# Tuning a minibinder against a chitosanase, substitution by substitution

The target was a chitosanase from Actinomycetes, or possibly one domain of it. Chitosanases cleave the polysaccharide chitosan.

The binding site spanned a helical surface, neighboring strands and several loops, mixing hydrophobic and charged side chains. A 66-residue minibinder lay across it, making contact mainly through its first two helices and the loop after them.

Target sequence: MSQGKKDGVGALGQFIYFDALVMHGPGSDHASFGGIRATARKHASPPSEGGDETEWLNAVLDARVKVVREEAAHDDTSRVDTEQRTFLKARNLDLRTPLVWRTYGDRYEIS

Starting binder: MSETEKHLEELKELFGDMYESAKETGVNPPNVVELLRKSQEAAAEKYPDSYVSLDEIKKIFRLFER

The predicted pose of the binder on its target:
Amino acid sequence: MSQGKKDGVGALGQFIYFDALVMHGPGSDHASFGGIRATARKHASPPSEGGDETEWLNAVLDARVKVVREEAAHDDTSRVDTEQRTFLKARNLDLRTPLVWRTYGDRYEIS
Amino acid sequence: MSETEKHLEELKELFGDMYESAKETGVNPPNVVELLRKSQEAAAEKYPDSYVSLDEIKKIFRLFER
Repeated sequence: MSQGKKDGVGALGQFIYFDALVMHGPGSDHASFGGIRATARKHASPPSEGGDETEWLNAVLDARVKVVREEAAHDDTSRVDTEQRTFLKARNLDLRTPLVWRTYGDRYEIS
Repeated sequence: MSETEKHLEELKELFGDMYESAKETGVNPPNVVELLRKSQEAAAEKYPDSYVSLDEIKKIFRLFER
């Protein structure tokens, strides 16, 4: 059972977790996925613990942006700002098409 | 098992659960695969020295592309 299922998040949350795990790595140090998740838990609770999924995922993304801005090599936050938050603001928790987003200034879509 | 292997297993489990979640909600699972592919290809172009190579990520996608 993945961390996404343990936390009770749907496809969007699992996508957010996958991307954070790829980019920041495993473990529990401040800049890892585990550290990002721990920081998010200071501000919201995952759905498995009664929290609101949208609130929780916003807290995860807020925590990730802080880490990204601390790292000179990965200082572009558009994966959060224009990709993942686009879906979250639309409340598209299940990743239903059409999906339209931007990453690093480029536009993408899936119909 | 190495830390890299443990990391890849976590990613595989996450991706598998995401694929199944799409099925449960009536979303076409290949659309989720395409989203991740486009997202990860952009990331690899921008930041080529990430923790997991694009090649390893694509191997995970292949397990579910049917």

All structures and binding effects here were evaluated computationally, and none was measured. Each variant was built on the best binder so far, the current lead, and compared with it.

## L11->Y/Y47->H

The sequence containing L11->Y/Y47->H was predicted to bind far more loosely. In the binder's first helix, L11 had rested against target F18, L21 and V22, whereas tyrosine found no stable contact, perhaps being too bulky. In the loop, histidine kept target Y104 but traded M23 and H74 for D76.

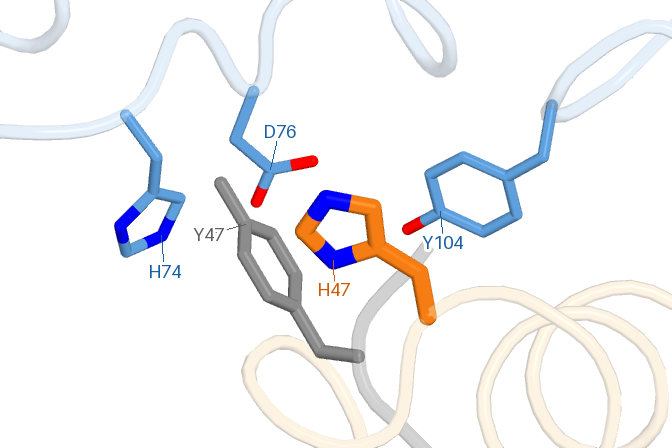
Y47->H near target H74, D76 and Y104, with the old binder overlaid on the new pose (old side chain gray, new orange, target residues blue). In every panel, a dashed line is a polar contact in that particular model; the text follows the consensus of the predictions, so the two can differ.

## L11->V/A43->K

Given L11->V/A43->K, the binder was expected to bind about the same. Valine retained leucine's hydrophobic partners, suggesting that a smaller aliphatic group fitted too. Lysine, in the second helix, reached target M23, which alanine had only grazed.

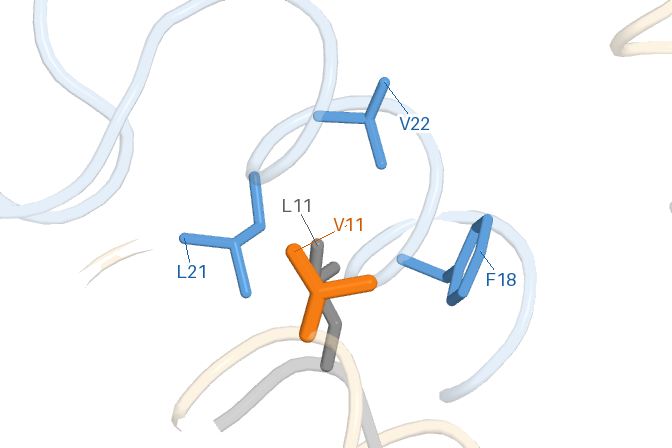
L11->V beside target F18, L21 and V22.

## Q40->M/A43->L

With Q40->M/A43->L, the current lead was outperformed in the prediction, and both substitutions were carried forward. Methionine gave up glutamine's hydrogen bond to target D19 but still lay against it, F18 and V22. Leucine filled out against target M23 and R79. Added nonpolar surface on the second helix plausibly suited this largely greasy patch, though neither substitution was tested alone.

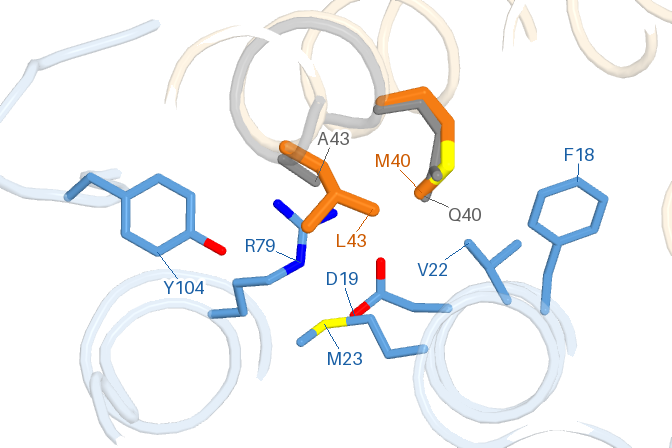
Q40->M/A43->L among target F18, D19, V22, M23, R79 and Y104.

## E13->H/S39->Q

The computed effect of E13->H/S39->Q on binding was strongly detrimental. Histidine scarcely reached the target's N-terminus. Glutamine gained hydrogen bonds to target W101 and T103 but lost serine's side-chain bond to R79, while binder L35 slipped off target F87 and L99. The longer side chain may have crowded a snug spot.

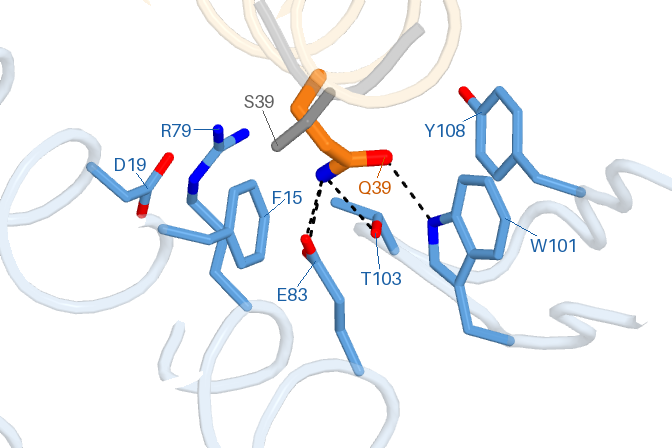
S39->Q surrounded by target F15, D19, R79, E83, W101, T103 and Y108.

## H7->Q

The H7->Q variant was predicted to bind more tightly and became the current lead. Histidine, early in the first helix, had hydrogen-bonded to the backbone of target L21. Glutamine bonded to the backbones of both L21 and V22 and stayed against P26. Its flexible amide probably matched the exposed backbone better than a rigid ring.

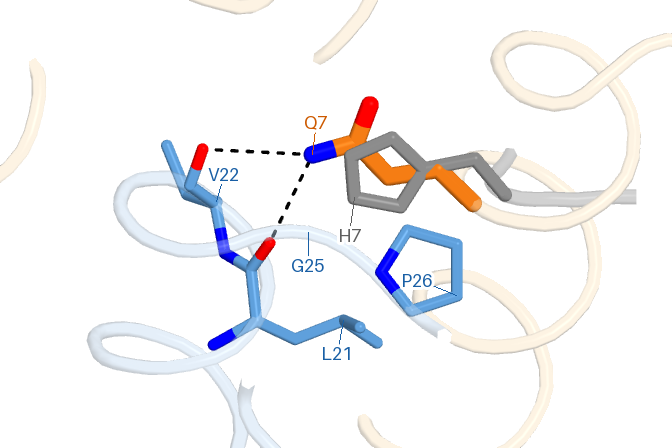
H7->Q next to target L21, V22, G25 and P26.

## E13->F/Y47->Q

The sequence containing E13->F/Y47->Q bound more loosely in the model. Phenylalanine added contact with target M1. Glutamine hydrogen-bonded to target Y104 but lost tyrosine's contact with H74, so a polar link may have been a poor trade for a broad ring.

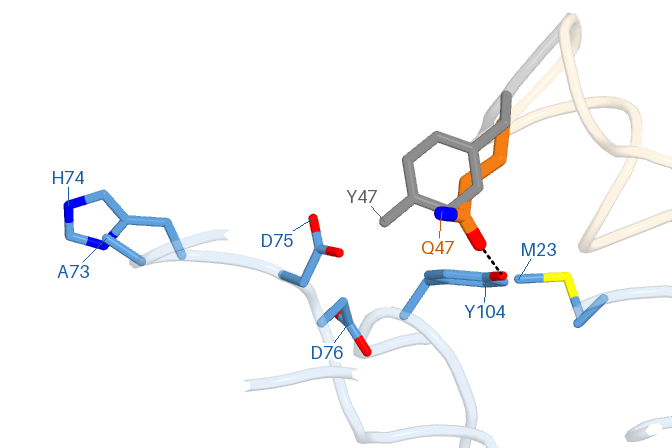
Y47->Q near target M23, A73, H74, D75, D76 and Y104.

## L43->E/Y51->K

Given L43->E/Y51->K, the binder was expected to bind worse. Glutamate formed a salt bridge with target R79 and a hydrogen bond with Y104. However, lysine replaced a loop tyrosine that had touched target V22, M23 and H74, and it found no lasting partner. Losing that ring, or burying the new charge, may have outweighed the gains.

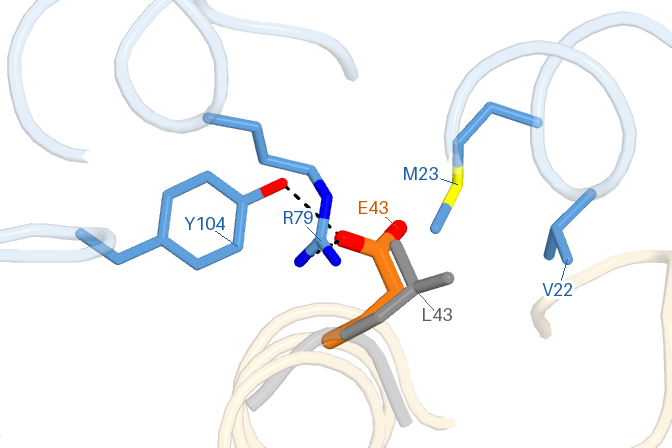
L43->E among target V22, M23, R79 and Y104.

## G26->A/Y47->P

Against G26->A/Y47->P, the current lead remained by far the better predicted binder. Glycine, between the first two helices, had only brushed target R96, and alanine held no contact. Proline lost target H74 and Y104, and binder K46 lost its salt bridge to target D76. Both substitutions also restricted backbone freedom, possibly straining the loops.

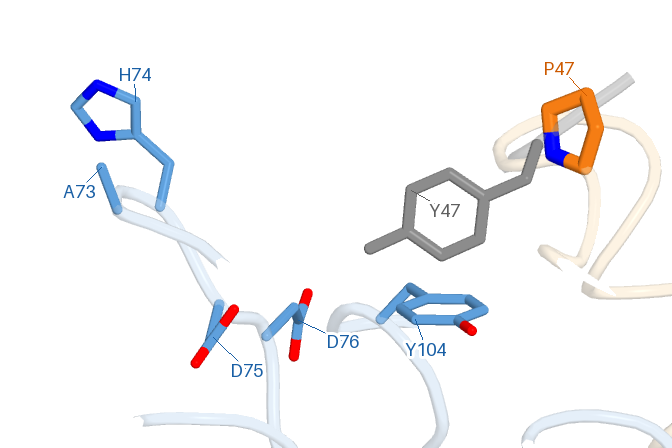
Y47->P near target A73, H74, D75, D76 and Y104.

## K38->L/Y47->M

The modelled effect of K38->L/Y47->M was detrimental. Leucine met the same target strand residues as lysine's long aliphatic stem: W101, Y108 and I110. Methionine left target H74 and Y104 for M23, making position 47 the likelier culprit.

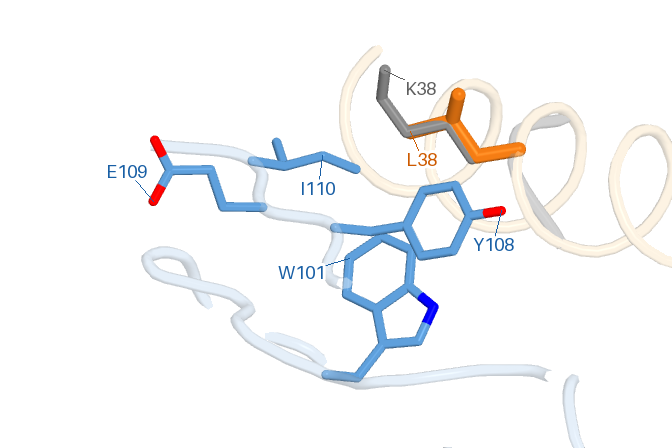
K38->L against target W101, Y108, E109 and I110.

## K6->Y/L11->M

The K6->Y/L11->M variant was predicted to bind about as well as the current lead. Tyrosine touched target P26 as lysine had, and methionine preserved leucine's contacts with target F18, L21 and V22. Position 11 again seemed to accept another aliphatic shape.

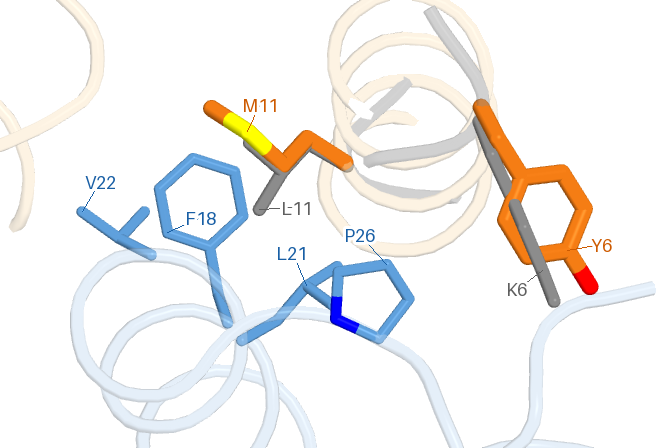
K6->Y/L11->M beside target F18, L21, V22 and P26.

## F15->Y/L43->V

The sequence containing F15->Y/L43->V was computed to bind much more loosely. Binder F15 had leaned on target F18, which tyrosine hardly reached, while valine kept target M23 and R79. A hydroxyl in a nonpolar setting could have been costly, as could valine's shorter reach and lower helix propensity.

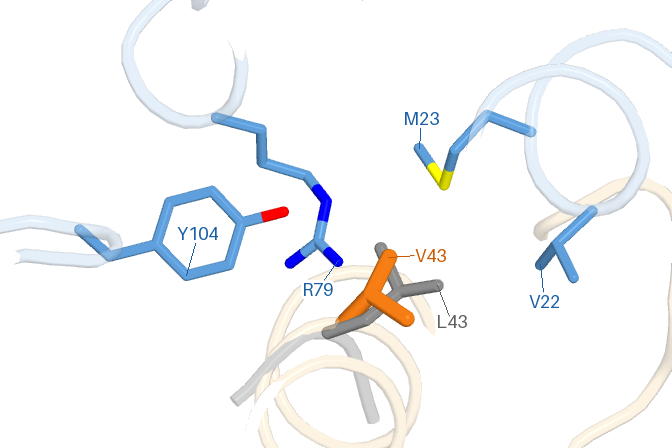
L43->V near target V22, M23, R79 and Y104.

## E10->Y/M18->Q

Given E10->Y/M18->Q, the binder was expected to bind far worse, and the model could not place it reliably. Binder E10 had only skimmed target L21 and P26, while M18 had nestled against target Q14 and F15. Making that methionine polar may have hurt, but there were no trustworthy new contacts to check.

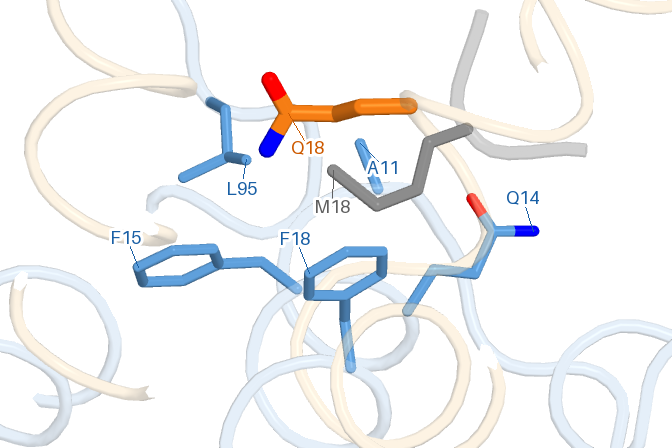
M18->Q near target A11, Q14, F15, F18 and L95, with the variant overlaid on the earlier design's pose.

## E13->M

With E13->M, the current lead was roughly matched in predicted binding. Methionine touched target S2 just as glutamate had, suggesting that charge mattered little at this edge of the interface.

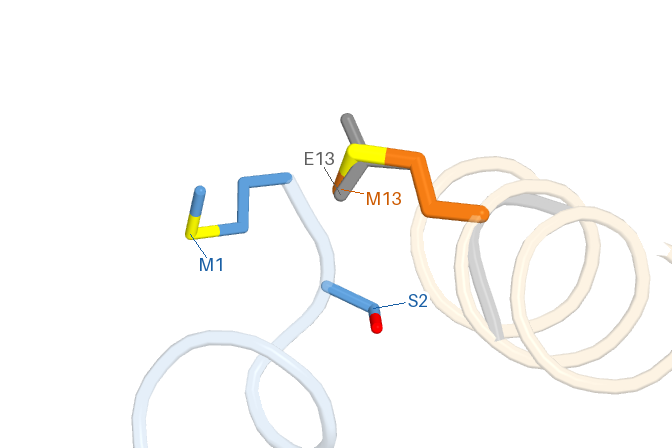
E13->M beside target M1 and S2.

## L43->M/Y47->E

The predicted effect of L43->M/Y47->E was strongly detrimental. Methionine kept leucine's partners and added target V22. Glutamate touched target M23 and hydrogen-bonded to Y104 but lost H74. It also brought negative charge toward the target's D75 and D76, a possible liability.

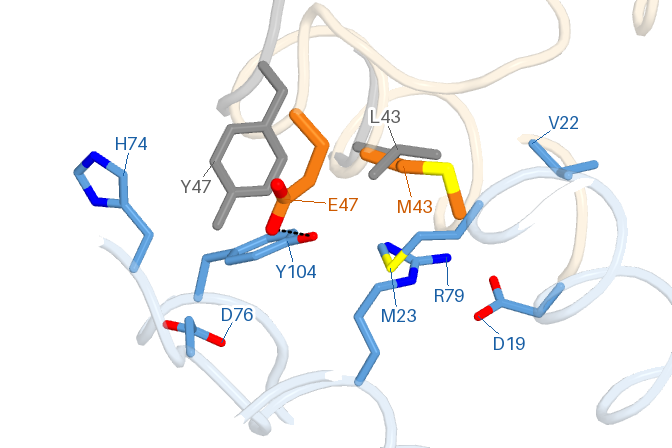
L43->M/Y47->E among target D19, V22, M23, H74, D76, R79 and Y104.

## Y47->R

The Y47->R variant was predicted to bind less tightly than the current lead. Arginine made a salt bridge with target D75 but abandoned H74 and Y104, and binder K46 lost its bridge to target D76. With position 47 changed alone, this was the clearest sign that tyrosine's packing was worth more than a complementary charge.

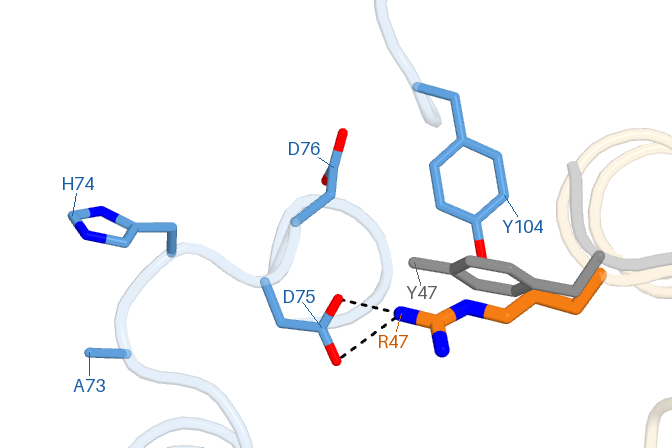
Y47->R near target A73, H74, D75, D76 and Y104.

## Q7->N/Y47->M

The sequence containing Q7->N/Y47->M bound far more loosely in the model. Asparagine stayed against target P26 but lost glutamine's backbone hydrogen bonds to L21 and V22. Methionine again exchanged target H74 and Y104 for M23, so both ends of the interface were disturbed.

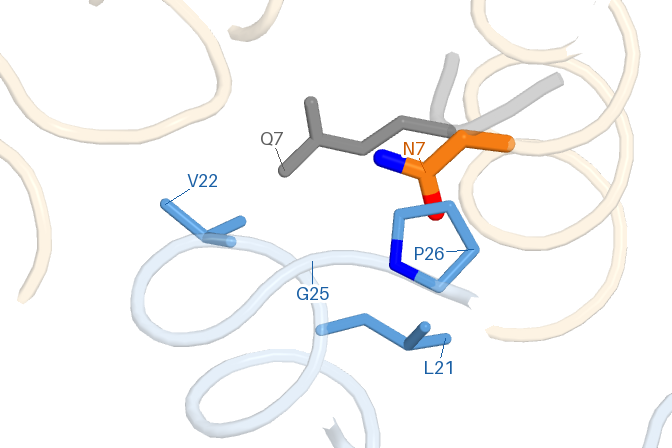
Q7->N beside target L21, V22, G25 and P26.

## Q7->N

Given Q7->N alone, the binder was expected to bind far worse. Asparagine reached the backbone of target L21 but not V22, and binder E3 and K6 came away from target P26. The same amide on a side chain one carbon shorter apparently lacked the necessary reach.

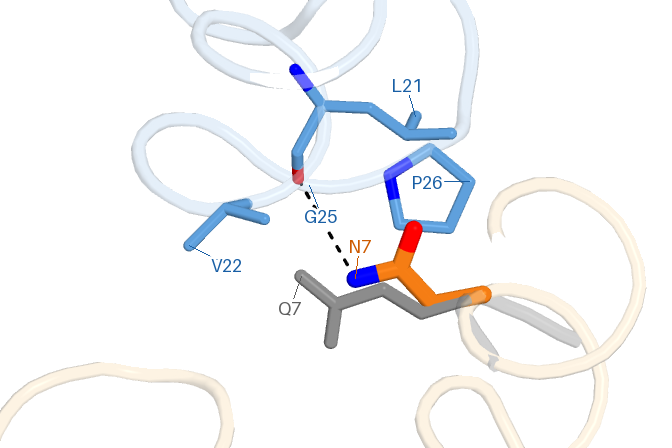
Q7->N on its own, with target L21, V22, G25 and P26.

## K38->W/Y47->A

Against K38->W/Y47->A, the current lead stayed much the stronger predicted binder. Tryptophan kept target W101 and Y108 but lost I110. Alanine lost target H74 and barely reached Y104, probably leaving the space of the tyrosine ring unfilled.

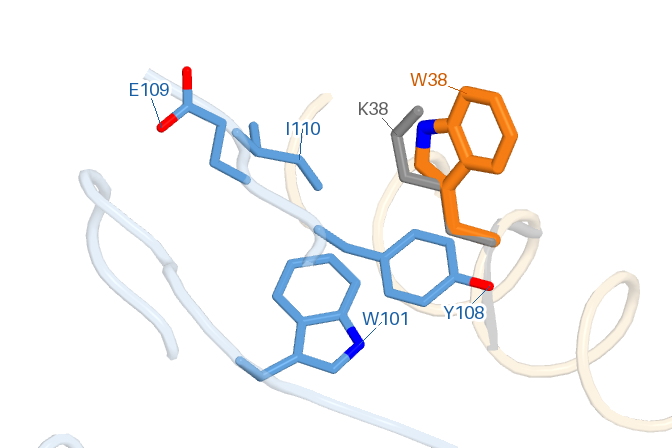
K38->W against target W101, Y108, E109 and I110.

## L14->T/S21->T

The computed effect of L14->T/S21->T was favorable, and both first-helix substitutions were kept. T14 held on to target F18 and gained Q14, giving up S2, Y17 and L21, the last of which binder E10 picked up. T21 kept serine's hydrogen bond to target Q14 and added packing against it, G10 and A11. The helix may have seated more closely, though the credit could not be divided.

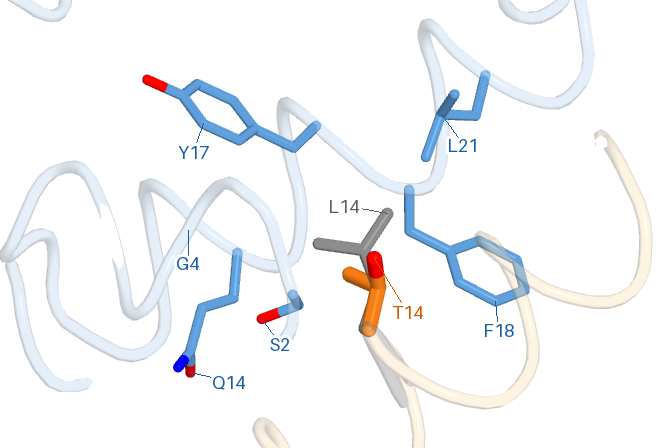
L14->T near target S2, G4, Q14, Y17, F18 and L21.

## The final design

The best design combined H7->Q/L14->T/S21->T/Q40->M/A43->L. It was predicted to bind far better than the starting binder, with a confidently modelled interface.

Final binder: MSETEKQLEELKETFGDMYETAKETGVNPPNVVELLRKSMEALAEKYPDSYVSLDEIKKIFRLFER

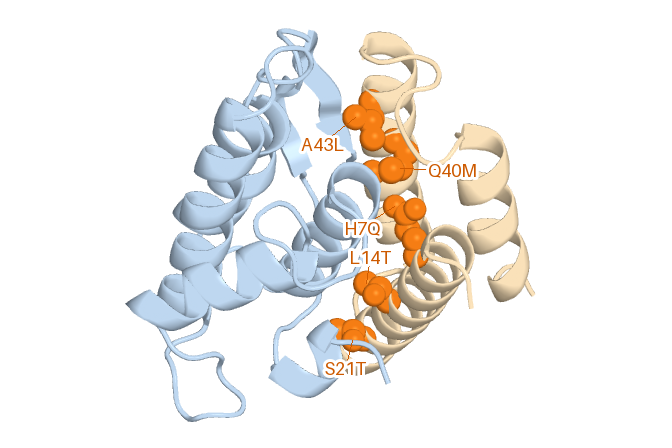
The final complex, with the target pale blue, the binder pale orange and side chains that differ from the start as orange spheres.

## What this target wants

The predictions favored nonpolar cover over the target's F15, F18, L21, V22 and M23, supplied by binder L11, F15, M18, L35, L36, M40, L43 and Y51. Position 11 appeared to tolerate valine or methionine. Binder L35 and K38 covered the strands around target W101, although L35 and L36 were never varied.

Around that core, the predictions favored polar groups of the right length: glutamine at binder position 7 for the backbone of target L21 and V22, serine at 39 for R79 and E83, and the threonine pair at 14 and 21 around Q14. In the loop, they favored tyrosine at 47 against target H74 and Y104, beside the salt bridge from binder K46 to target D76. Every variant that replaced this tyrosine fared worse, though most carried a second substitution.

The predictions argued against shortening Q7 or removing Y47 and, less firmly because the changes came in pairs, against tyrosine at 11 or 15, glutamine at 18 or 39, and lysine at 51. New hydrogen bonds and salt bridges did not rescue variants that gave up established packing.